Q: An aspartate sits in a loop just before a serine and two glycines, on an RNA-binding S4 domain-containing protein from Actinomycetota. How does this antibody Fv approach it?

Target: MGGGGDRAGCVIVAAVQEIPIRGHMIRLGQLLQHAGLADSGGAAKQLLLDGAVTVNGEPEARRGRQLHPGDVVTVEGASVRLT

Starting Fv: VH: EVQLQESGPSLVKPSQTLSLTCSVTGDSGSFTVWSWIRKFPGNKLEYMGYINLIGRTFYHPSLKSRISITRDTSKNQYYLQLNSVTTEDTATYYCARRFFEYWGQGTSVTVSS VL: DIVLTQSPATLSVTPGDSVSLSCRASQSVDGELHWYQQKSHESPRLLIKYASTSLSGIPSRFSGSGSGTDFTLSINSVETEDFGMYFCQQSFETPLTFGGGTKLEIK

Here is the predicted structure of the unmutated complex.
């Protein structure tokens, strides 16, 4: 829904970035690194353990969680959708 | 199909700034991480850093004071600047997408007086 | 920094031989270890990701194994196009690092 001033910044913050994946699946830890949301595999592991990551709106802690086209991953307010 | 191509000078003098461009074609422009890697004489590879889909960067700690990675998404171009170069920066420079699944052809840069 | 030590530095073989290339990490990288081939005047080519997962289009004679600190790239029945440099690379901890390489050359 709209509100005053949402033109200025809400698009960027609210916008879900799309990430195309090759094939039908990518694991969550791989996605975090490919999107640059984690700088390394160890950083991705810690981010997940800290509870900072949701998949389709639900908390996820497994680095090996399988993701498919249509899934949405959110980290600290930044969202990506797999396509 | 995604193709990456590096461009820039092949010779740079010590203390100057090395500036390279990575041009990407065959891509929707939506992929998220663009990295710079260099290969020194003697086959040593060094990961220099990246820029992600929202413009956040990571830089190798040894380069942090001298490196800048930027982008122009409207041109599908990604840029490397390396300040205050020395002969130790002589290398072949590559850009790459994802964790190194797609690489450019590489551009050879010599730093010499 | 995580140091990756590749051995041997040079491996001289005849086409048809089977070989193993070693990569040892200075600390655990879990399964975040990747293998690249680089032929003369070419860009690196990713062969194996995450220790054992082959990329599409990579010949089946290439396989990877290992976890933690000890990793192996195996090439069953080396072909003439396989000669070149092989590098391992870890993505577990920043800075991301590469091994020093193994040169696979014709005997």
């Amino acid at each position: 829904m709209g509100g005053g001033g949402d033109r200025a910044g809400c698009v960027i913050v609210a916008a879900v970035q799309e990430i195309p994946i090759r094939g039908h699946m990518i694991r969550l830890g791989q996605l975090l690194q490919h999107a640059g949301l984690a700088d390394s595999g160890g950083a991705a592991k810690q981010l997940l353990l800290d509870g900072a990551v949701t998949v389709n709106g639900e908390p996820e802690a497994r680095r090996g969680r399988q993701l498919h086209p249509g899934d949405v991953v959110t980290v600290e307010g930044a969202s990506v959708r797999l396509t | 199909e995604v193709q990456l191509q590096e461009s820039g000078p092949s010779l740079v003098k010590p203390s100057q700034t090395l500036s390279l461009t990575c041009s990407v074609t065959g891509d929707s422009g939506s992929f998220t991480v663009w990295s710079w890697i260099r290969k020194f004489p003697g086959n040593k590879l060094e990961y220099m850093g990246y820029i992600n889909l929202i413009g956040r960067t990571f830089y190798h700690p040894s380069l942090k004071s001298r490196i800048s990675i930027t982008r122009d998404t409207s041109k599908n171009q990604y840029y490397l600047q390396l300040n205050s170069v020395t002969t130790e920066d002589t290398a072949t420079y590559y850009c790459a997408r994802r964790f190194f699944e797609y690489w450019g052809q590489g551009t050879s840069v010599t730093v010499s007086s | 920094d995580i140091v990756l030590t590749q051995s041997p530095a040079t491996l001289s073989v005849t086409p048809g031989d089977s070989v193993s290339l070693s990569c040892r990490a200075s600390q655990s990288v879990d399964g975040e270890l990747h293998w690249y081939q680089q032929k003369s005047h070419e860009s690196p080519r990713l062969l194996i990701k995450y220790a054992s997962t082959s990329l599409s289009g990579i010949p089946s004679r290439f396989s990877g194994s290992g976890s933690g600190t000890d990793f192996t790239l195996s090439i069953n029945s080396v072909e003439t196009e396989d000669f070149g440099m092989y590098f391992c690379q870890q993505s577990f901890e920043t800075p991301l690092t590469f091994g020093g390489g193994t040169k696979l050359e014709i005997k």

A: VH Tyr50, VH Arg56 and VL Thr94 surround that residue, the target's Asp39, while other antibody residues meet the neighbouring helices. Every structure and binding effect here is computed by a model, not measured. Numbering runs sequentially along each chain; antibody residues carry VH or VL, and unprefixed residues are the target's.

Q: What does VH p.Asn52Gly do?

A: Predicted binding is about level with the start, which remains the current lead. In CDR-H2, VH Asn52 hydrogen-bonds to the Gly36 backbone, whereas glycine only grazes Ala35. That bond appears dispensable.

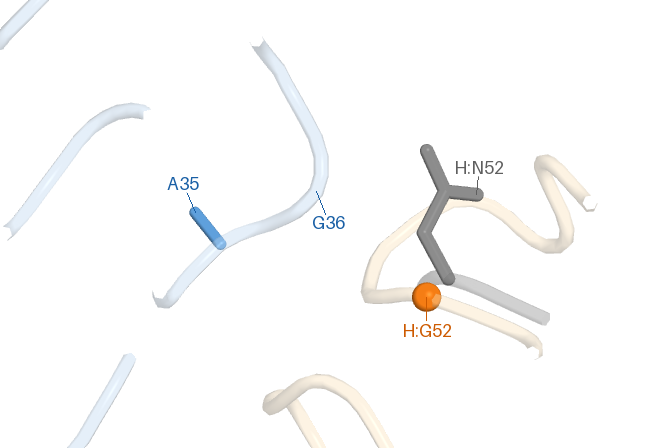
VH p.Asn52Gly near Ala35 and Gly36, with the old side chain gray, the new orange and target residues blue. These views use one predicted model apiece and draw its polar contacts as dashes; the discussion ignores those that don't recur across predictions.

Q: And VH p.Phe31Ser + VH p.Phe58Ser + VL p.Phe92Gln?

A: This design comes out ahead in the prediction and becomes the current lead. VH Ser31 gives up the ring's packing on His34 and brushes Gln17, Glu18 and Ile19. VH Ser58 hydrogen-bonds to Asp39, which phenylalanine hardly reached. VL Gln92 loses packing on Gly41 and Gly42 but keeps the backbone bonds to Ser40 and Gly42, while VL Asp30 loses its salt bridge to Lys45. A hydroxyl suits a carboxylate, though no edit can be credited alone.

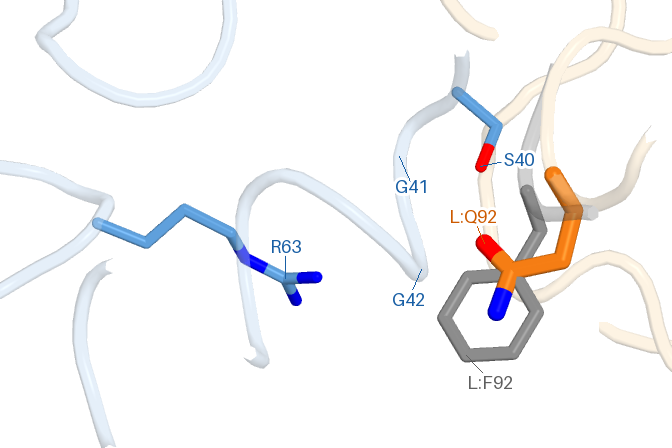
VL p.Phe92Gln beside Ser40, Gly41, Gly42 and Arg63.

Q: How does VH p.Val33Ile fare?

A: It is predicted to bind far worse. VH Val33 in CDR-H1 rests against Ala35; with isoleucine, the model finds no reliable arrangement of the complex. The fit may be too snug for another carbon.

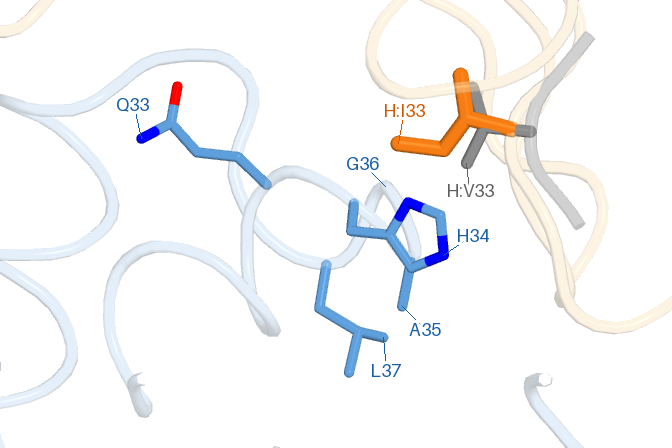
VH p.Val33Ile laid onto the earlier pose, near Gln33, His34, Ala35 and Gly36.

Q: What about VL p.Thr94Val?

A: The prediction barely moves, so threonine stays. Both similarly shaped side chains lie against Asp39 from CDR-L3, suggesting the hydroxyl matters little. Elsewhere, VH Phe99 loses its packing on His34.

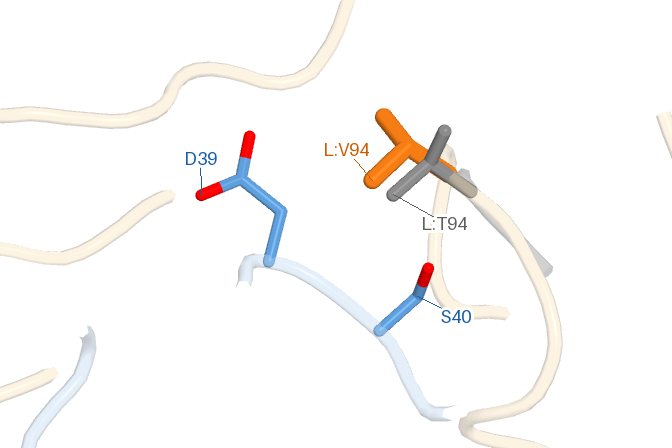
VL p.Thr94Val beside Asp39 and Ser40.

Q: What happens with VH p.Asn52Phe?

A: It falls far behind in the prediction. Asparagine both touches and hydrogen-bonds to Gly36, whereas phenylalanine leaves the binding mode uncertain. Since glycine is tolerated here, crowding against the target's backbone is a likely cause.

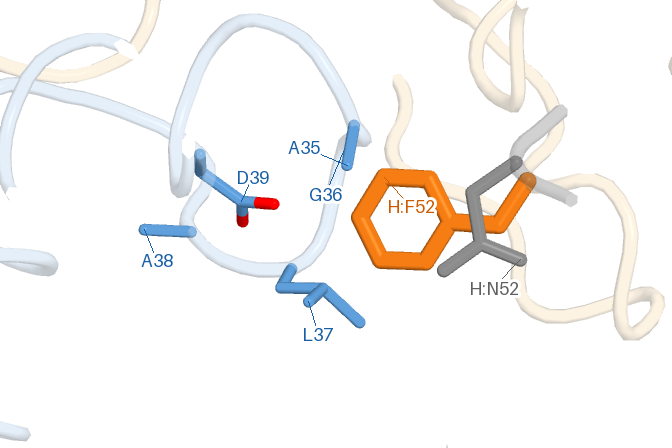
VH p.Asn52Phe laid onto the earlier pose, near the stretch from Ala35 to Asp39.

Q: And VH p.Asn52Gly + VL p.Glu32Asp?

A: The pair is predicted to bind worse. VH Gly52 lets go of Gly36, although VH Tyr50 and VH Arg56 pick up bonds to that backbone. In CDR-L1, VL Glu32 hydrogen-bonds to Gln33 and leans on Gly41; the shorter aspartate scarcely reaches either. The glycine edit alone is neutral in the starting design, so suspicion falls on the lost reach.

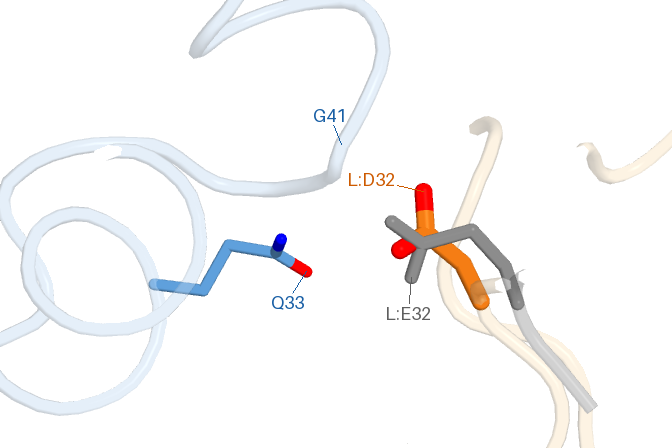
VL p.Glu32Asp beside Gln33 and Gly41.

Q: Where does VH p.Tyr50Asp + VH p.Phe99Val + VH p.Tyr102Arg land?

A: Far behind in the prediction, with no trustworthy pose. In the current lead, VH Tyr50 bonds to Asp39, VH Phe99 covers Gln33 and His34, and VH Tyr102 bonds to Arg22. The new aspartate and arginine could each face a like charge, but the blame cannot be divided.

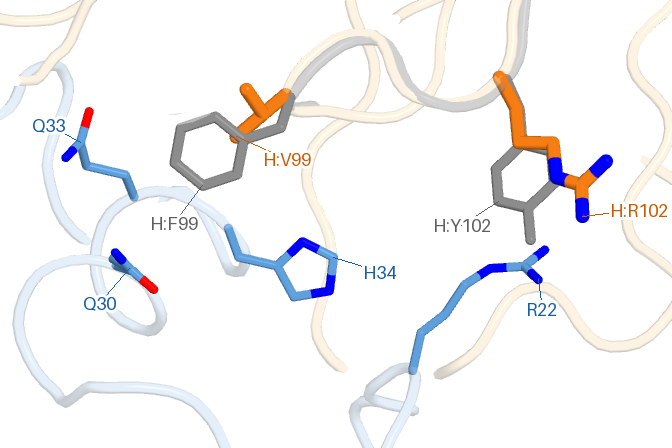
VH p.Phe99Val + VH p.Tyr102Arg laid onto the earlier pose, near Arg22, Gln30, Gln33 and His34.

Q: What of VH p.Arg56His + VL p.Tyr50Ser + VL p.Ser91Leu?

A: Predicted binding is much worse, and the model cannot place the Fv with confidence. VH Arg56 has no stable contact in the current lead, but VL Tyr50 lies against Gln30 and VL Ser91 bonds to Gly41, backbone to backbone. Losing the ring or crowding that backbone bond could each contribute.

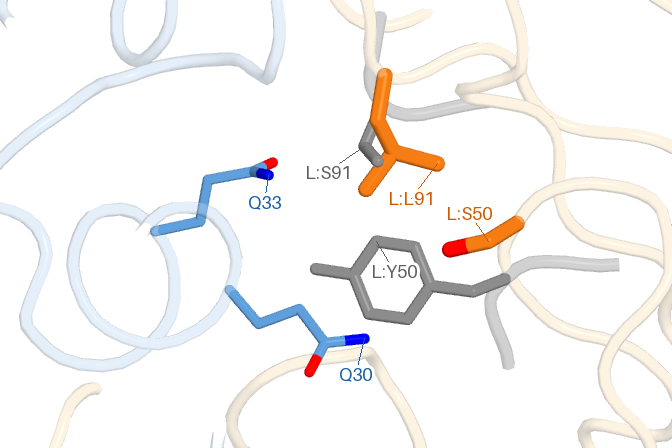
VL p.Ser91Leu + VL p.Tyr50Ser near Gln30 and Gln33.

Q: How about VH p.Tyr50Val + VL p.Tyr50Arg?

A: This design comes out behind in the prediction. VH Val50 loses the tyrosine's packing and hydrogen bond at Asp39. VL Arg50 still lies against Gln30 and adds a hydrogen bond to it, and VH Arg97 gains one to His34. Those gains may not repay the loss at Asp39, though neither edit is isolated.

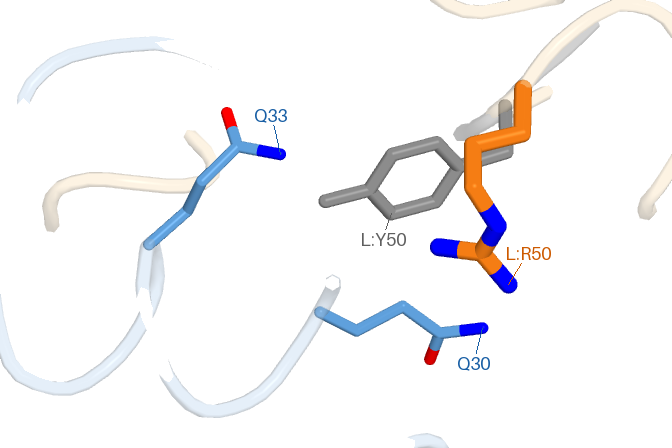
VL p.Tyr50Arg beside Gln30 and Gln33.

Q: Does VH p.Tyr102Phe change anything?

A: Hardly, in the prediction, and tyrosine is retained. Removing this CDR-H3 hydroxyl ends the hydrogen bond to Arg22 and leaves no lasting target contact, so that bond seems to contribute little.

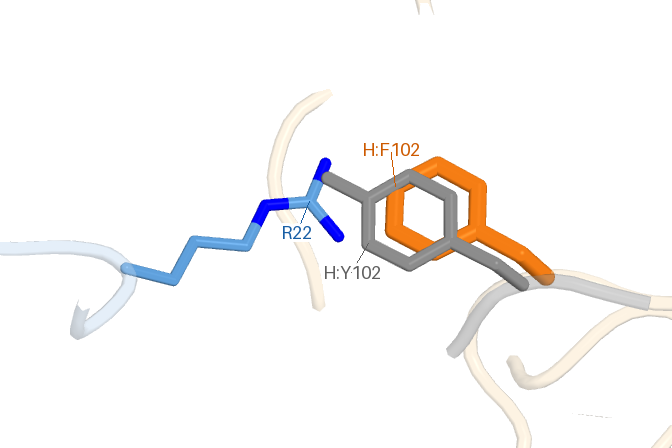
VH p.Tyr102Phe near Arg22.

Q: And VH p.Ser31Tyr + VL p.Tyr50His?

A: It is predicted to bind far worse, with no dependable pose. VH Ser31 only skims Gln17, Glu18 and Ile19, and VL Tyr50 rests on Gln30. The starting design accommodates phenylalanine at VH 31, so bulk there is not a sufficient explanation; the altered ring at VL 50 may matter too.

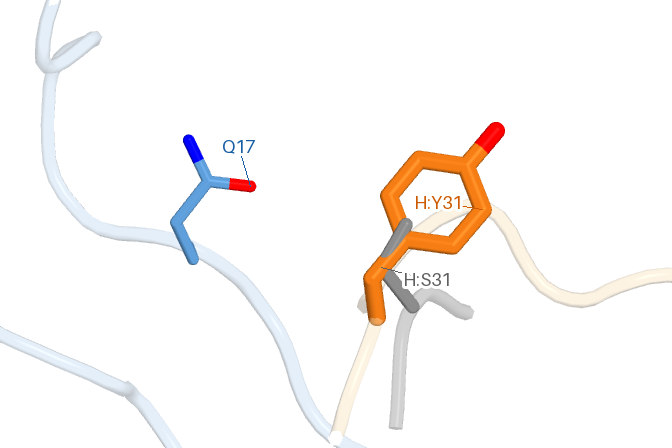
VH p.Ser31Tyr near Gln17.

Q: What does VL p.Tyr50Gln do by itself?

A: It comes out behind in the prediction. Tyrosine's packing on Gln30 gives way to glancing contact with Gln30 and Gln33, and a new bond from VL Ser91 to Gln33 does not make up for it. This CDR-L2 position seems to benefit from a broad, flat side chain against the helix.

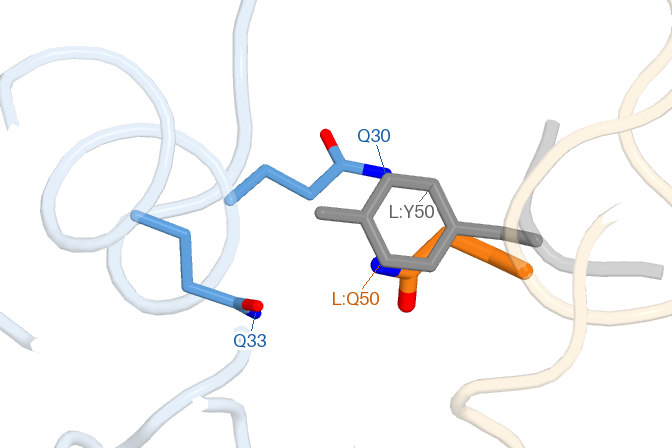
VL p.Tyr50Gln beside Gln30 and Gln33.

Q: How does VH p.Ser58Lys + VH p.Arg98Gly + VL p.Glu32Gln do?

A: Worse, by the prediction. Despite its complementary charge, VH Lys58 barely meets Asp39, where serine makes a hydrogen bond. VH Gly98 forfeits arginine's packing on Gln33 and its bond to the Asp39 backbone. VL Gln32 keeps the bond to Gln33 but leaves Gly41. VH Tyr50 also loses its bond to Asp39, and VH Phe99 its packing on His34. A looser hold around Asp39 plausibly contributes.

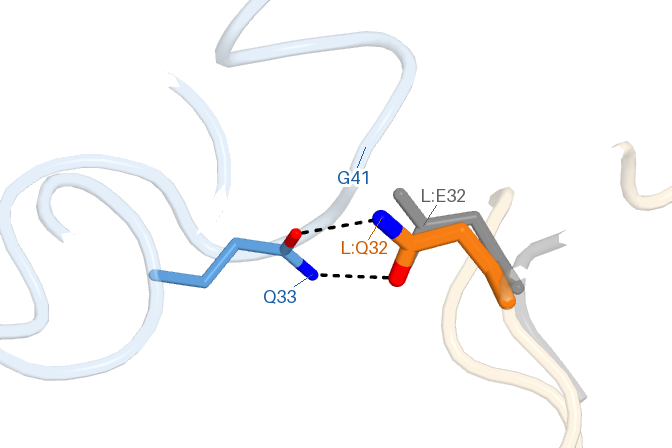
VL p.Glu32Gln beside Gln33 and Gly41.

Q: What about VH p.Gly29Gln + VH p.Thr32Ala?

A: This pair is predicted to bind better and becomes the current lead. VH 29 has no consistent target contact before or after, and VH Ala32 gives up threonine's packing on Ile19. Meanwhile, VH Leu53 settles onto Ile19 and VH Ser31 bonds to Gln17. The edited residues' own contacts do not explain the gain; CDR-H1 may sit differently.

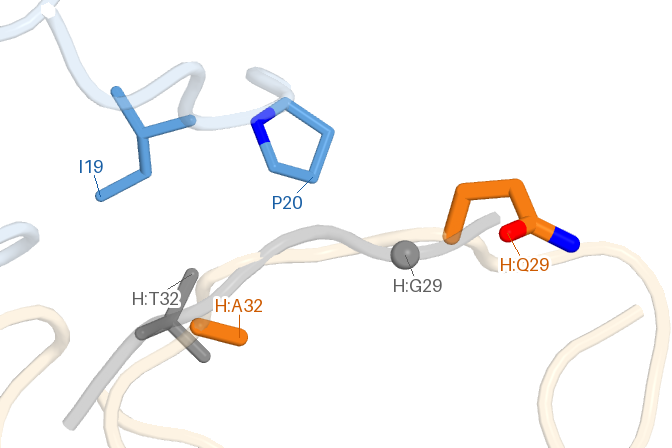
VH p.Thr32Ala + VH p.Gly29Gln near Ile19 and Pro20.

Q: And VH p.Phe99Asn?

A: The prediction puts it ahead, making it the current lead. Here VH Phe99 lies against Gln33, whereas asparagine touches His34 and hydrogen-bonds to it. A compact amide probably suits this polar part of the helix better than a hydrophobic ring.

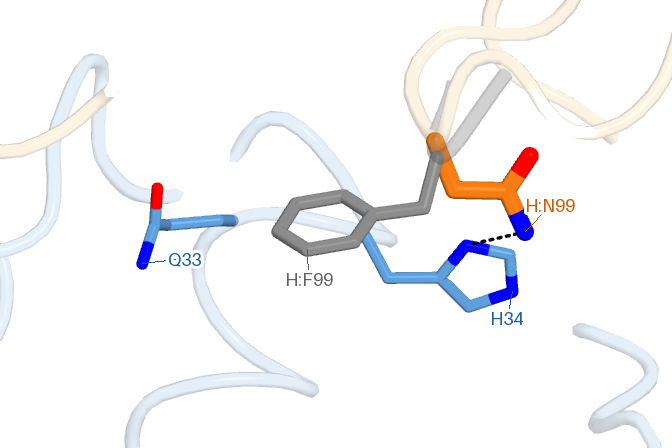
VH p.Phe99Asn beside Gln33 and His34.

Q: What comes of VH p.Asn52Val + VL p.Tyr50Ser?

A: Much worse predicted binding, without a credible pose. The edits replace the asparagine bonded to Gly36 and the ring lying on Gln30. Branched valine may crowd the target's backbone, and serine offers little packing surface, but their effects cannot be separated.

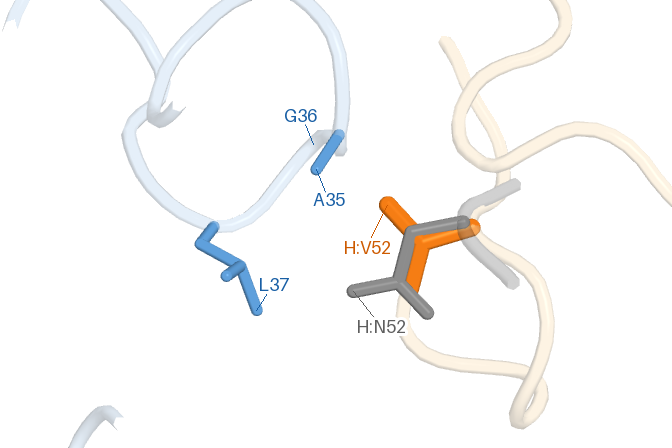
VH p.Asn52Val laid onto the earlier pose, near Ala35, Gly36 and Leu37.

Q: How does VH p.Ile54Phe fare?

A: It comes out ahead in the prediction and takes over as the current lead. Isoleucine in CDR-H2 just brushes Gln17 and Ala78, while phenylalanine nestles against Gln17, Leu37, Ala78, Ser79 and Val80. The ring appears to fill a partly hydrophobic patch, outweighing the loss of VH Ser31's bond to Gln17 and VH Leu53's packing on Val80.

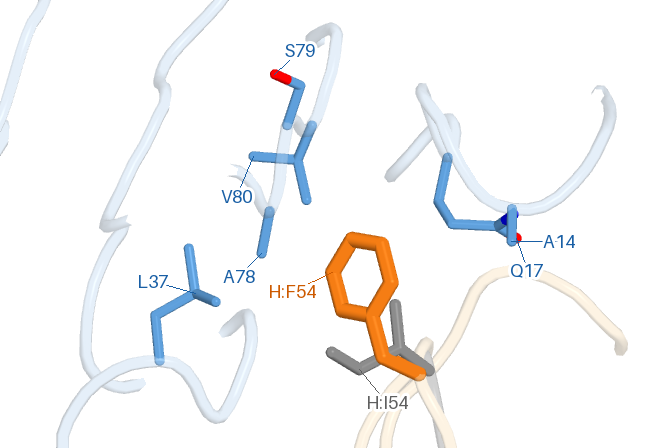
VH p.Ile54Phe among Ala14, Gln17, Leu37, Ala78, Ser79 and Val80.

Q: And VH p.Ser30Thr + VH p.Val33Lys + VL p.Glu32Gln?

A: This design is predicted to bind far worse. VH 30 stays out of steady contact. VH Lys33 trades valine's packing on Ala35 for contact with Gly36 and a bond to the Gln33 backbone. VL Gln32 still meets Gln33 and Gly41 but cannot form the salt bridge to Arg63. VH Leu53 shifts from Ile19 to Ala35, and VH Tyr50 gains packing on Asp39. VH Arg98 loses its hold on Gln33 and Asp39 and ends up near the like-charged Arg22. Displacement by lysine and the lost charge pair are both plausible causes.

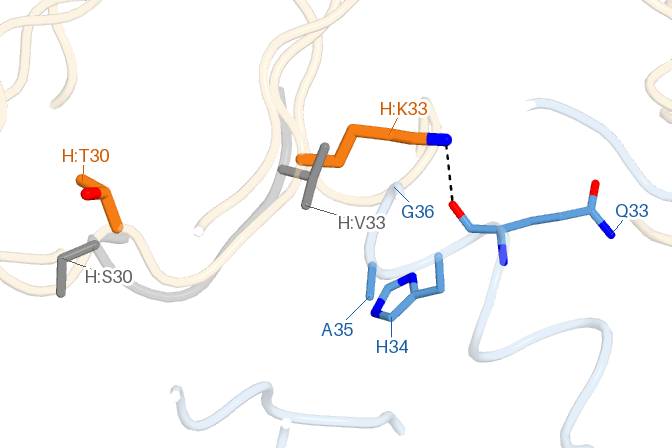
VH p.Val33Lys + VH p.Ser30Thr near Gln33, His34, Ala35 and Gly36.

Q: Which design is best overall?

A: The one carrying VH p.Gly29Gln + VH p.Phe31Ser + VH p.Thr32Ala + VH p.Ile54Phe + VH p.Phe58Ser + VH p.Phe99Asn + VL p.Phe92Gln. It is predicted to bind far better than the start, with a confidently modelled interface.

Final Fv: VH: EVQLQESGPSLVKPSQTLSLTCSVTGDSQSSAVWSWIRKFPGNKLEYMGYINLFGRTSYHPSLKSRISITRDTSKNQYYLQLNSVTTEDTATYYCARRNFEYWGQGTSVTVSS VL: DIVLTQSPATLSVTPGDSVSLSCRASQSVDGELHWYQQKSHESPRLLIKYASTSLSGIPSRFSGSGSGTDFTLSINSVETEDFGMYFCQQSQETPLTFGGGTKLEIK

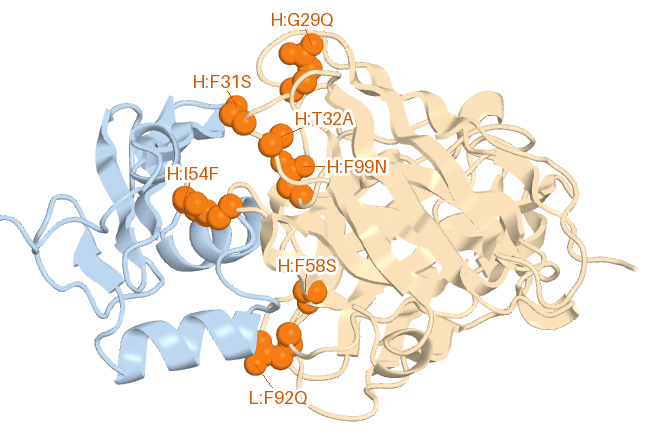
The whole final complex, with the target pale blue, the Fv pale orange and side chains that differ from the start as orange spheres.

Q: So what does this target want from a binder?

A: The predictions favor polar partners around Asp39: hydroxyls from VH Tyr50 and VH Ser58, a salt bridge from VH Arg56, and VH Arg98 reaching the backbone. VL Ser91 and VL Gln92 hold the Ser40 to Gly42 stretch through backbone bonds. A long acidic side chain at VL 32 spans Gln33 and Arg63, while VH Glu101 pairs with Arg22.

They also favor aromatic rings in particular places, VH Phe54 by Leu37 and Val80 and VL Tyr50 on Gln30, but a small amide at VH 99 beside His34. VL Thr94 and VH Tyr102 can spare their hydroxyls.

The predictions argue against enlarging VH Val33 beside Ala35, putting bulk at VH 52 against Gly36, replacing either Tyr50, and probably shortening or neutralizing VL Glu32. Several of those warnings rest on combined edits; the clearest single-edit evidence concerns VH 33, VH 52 and VL 50.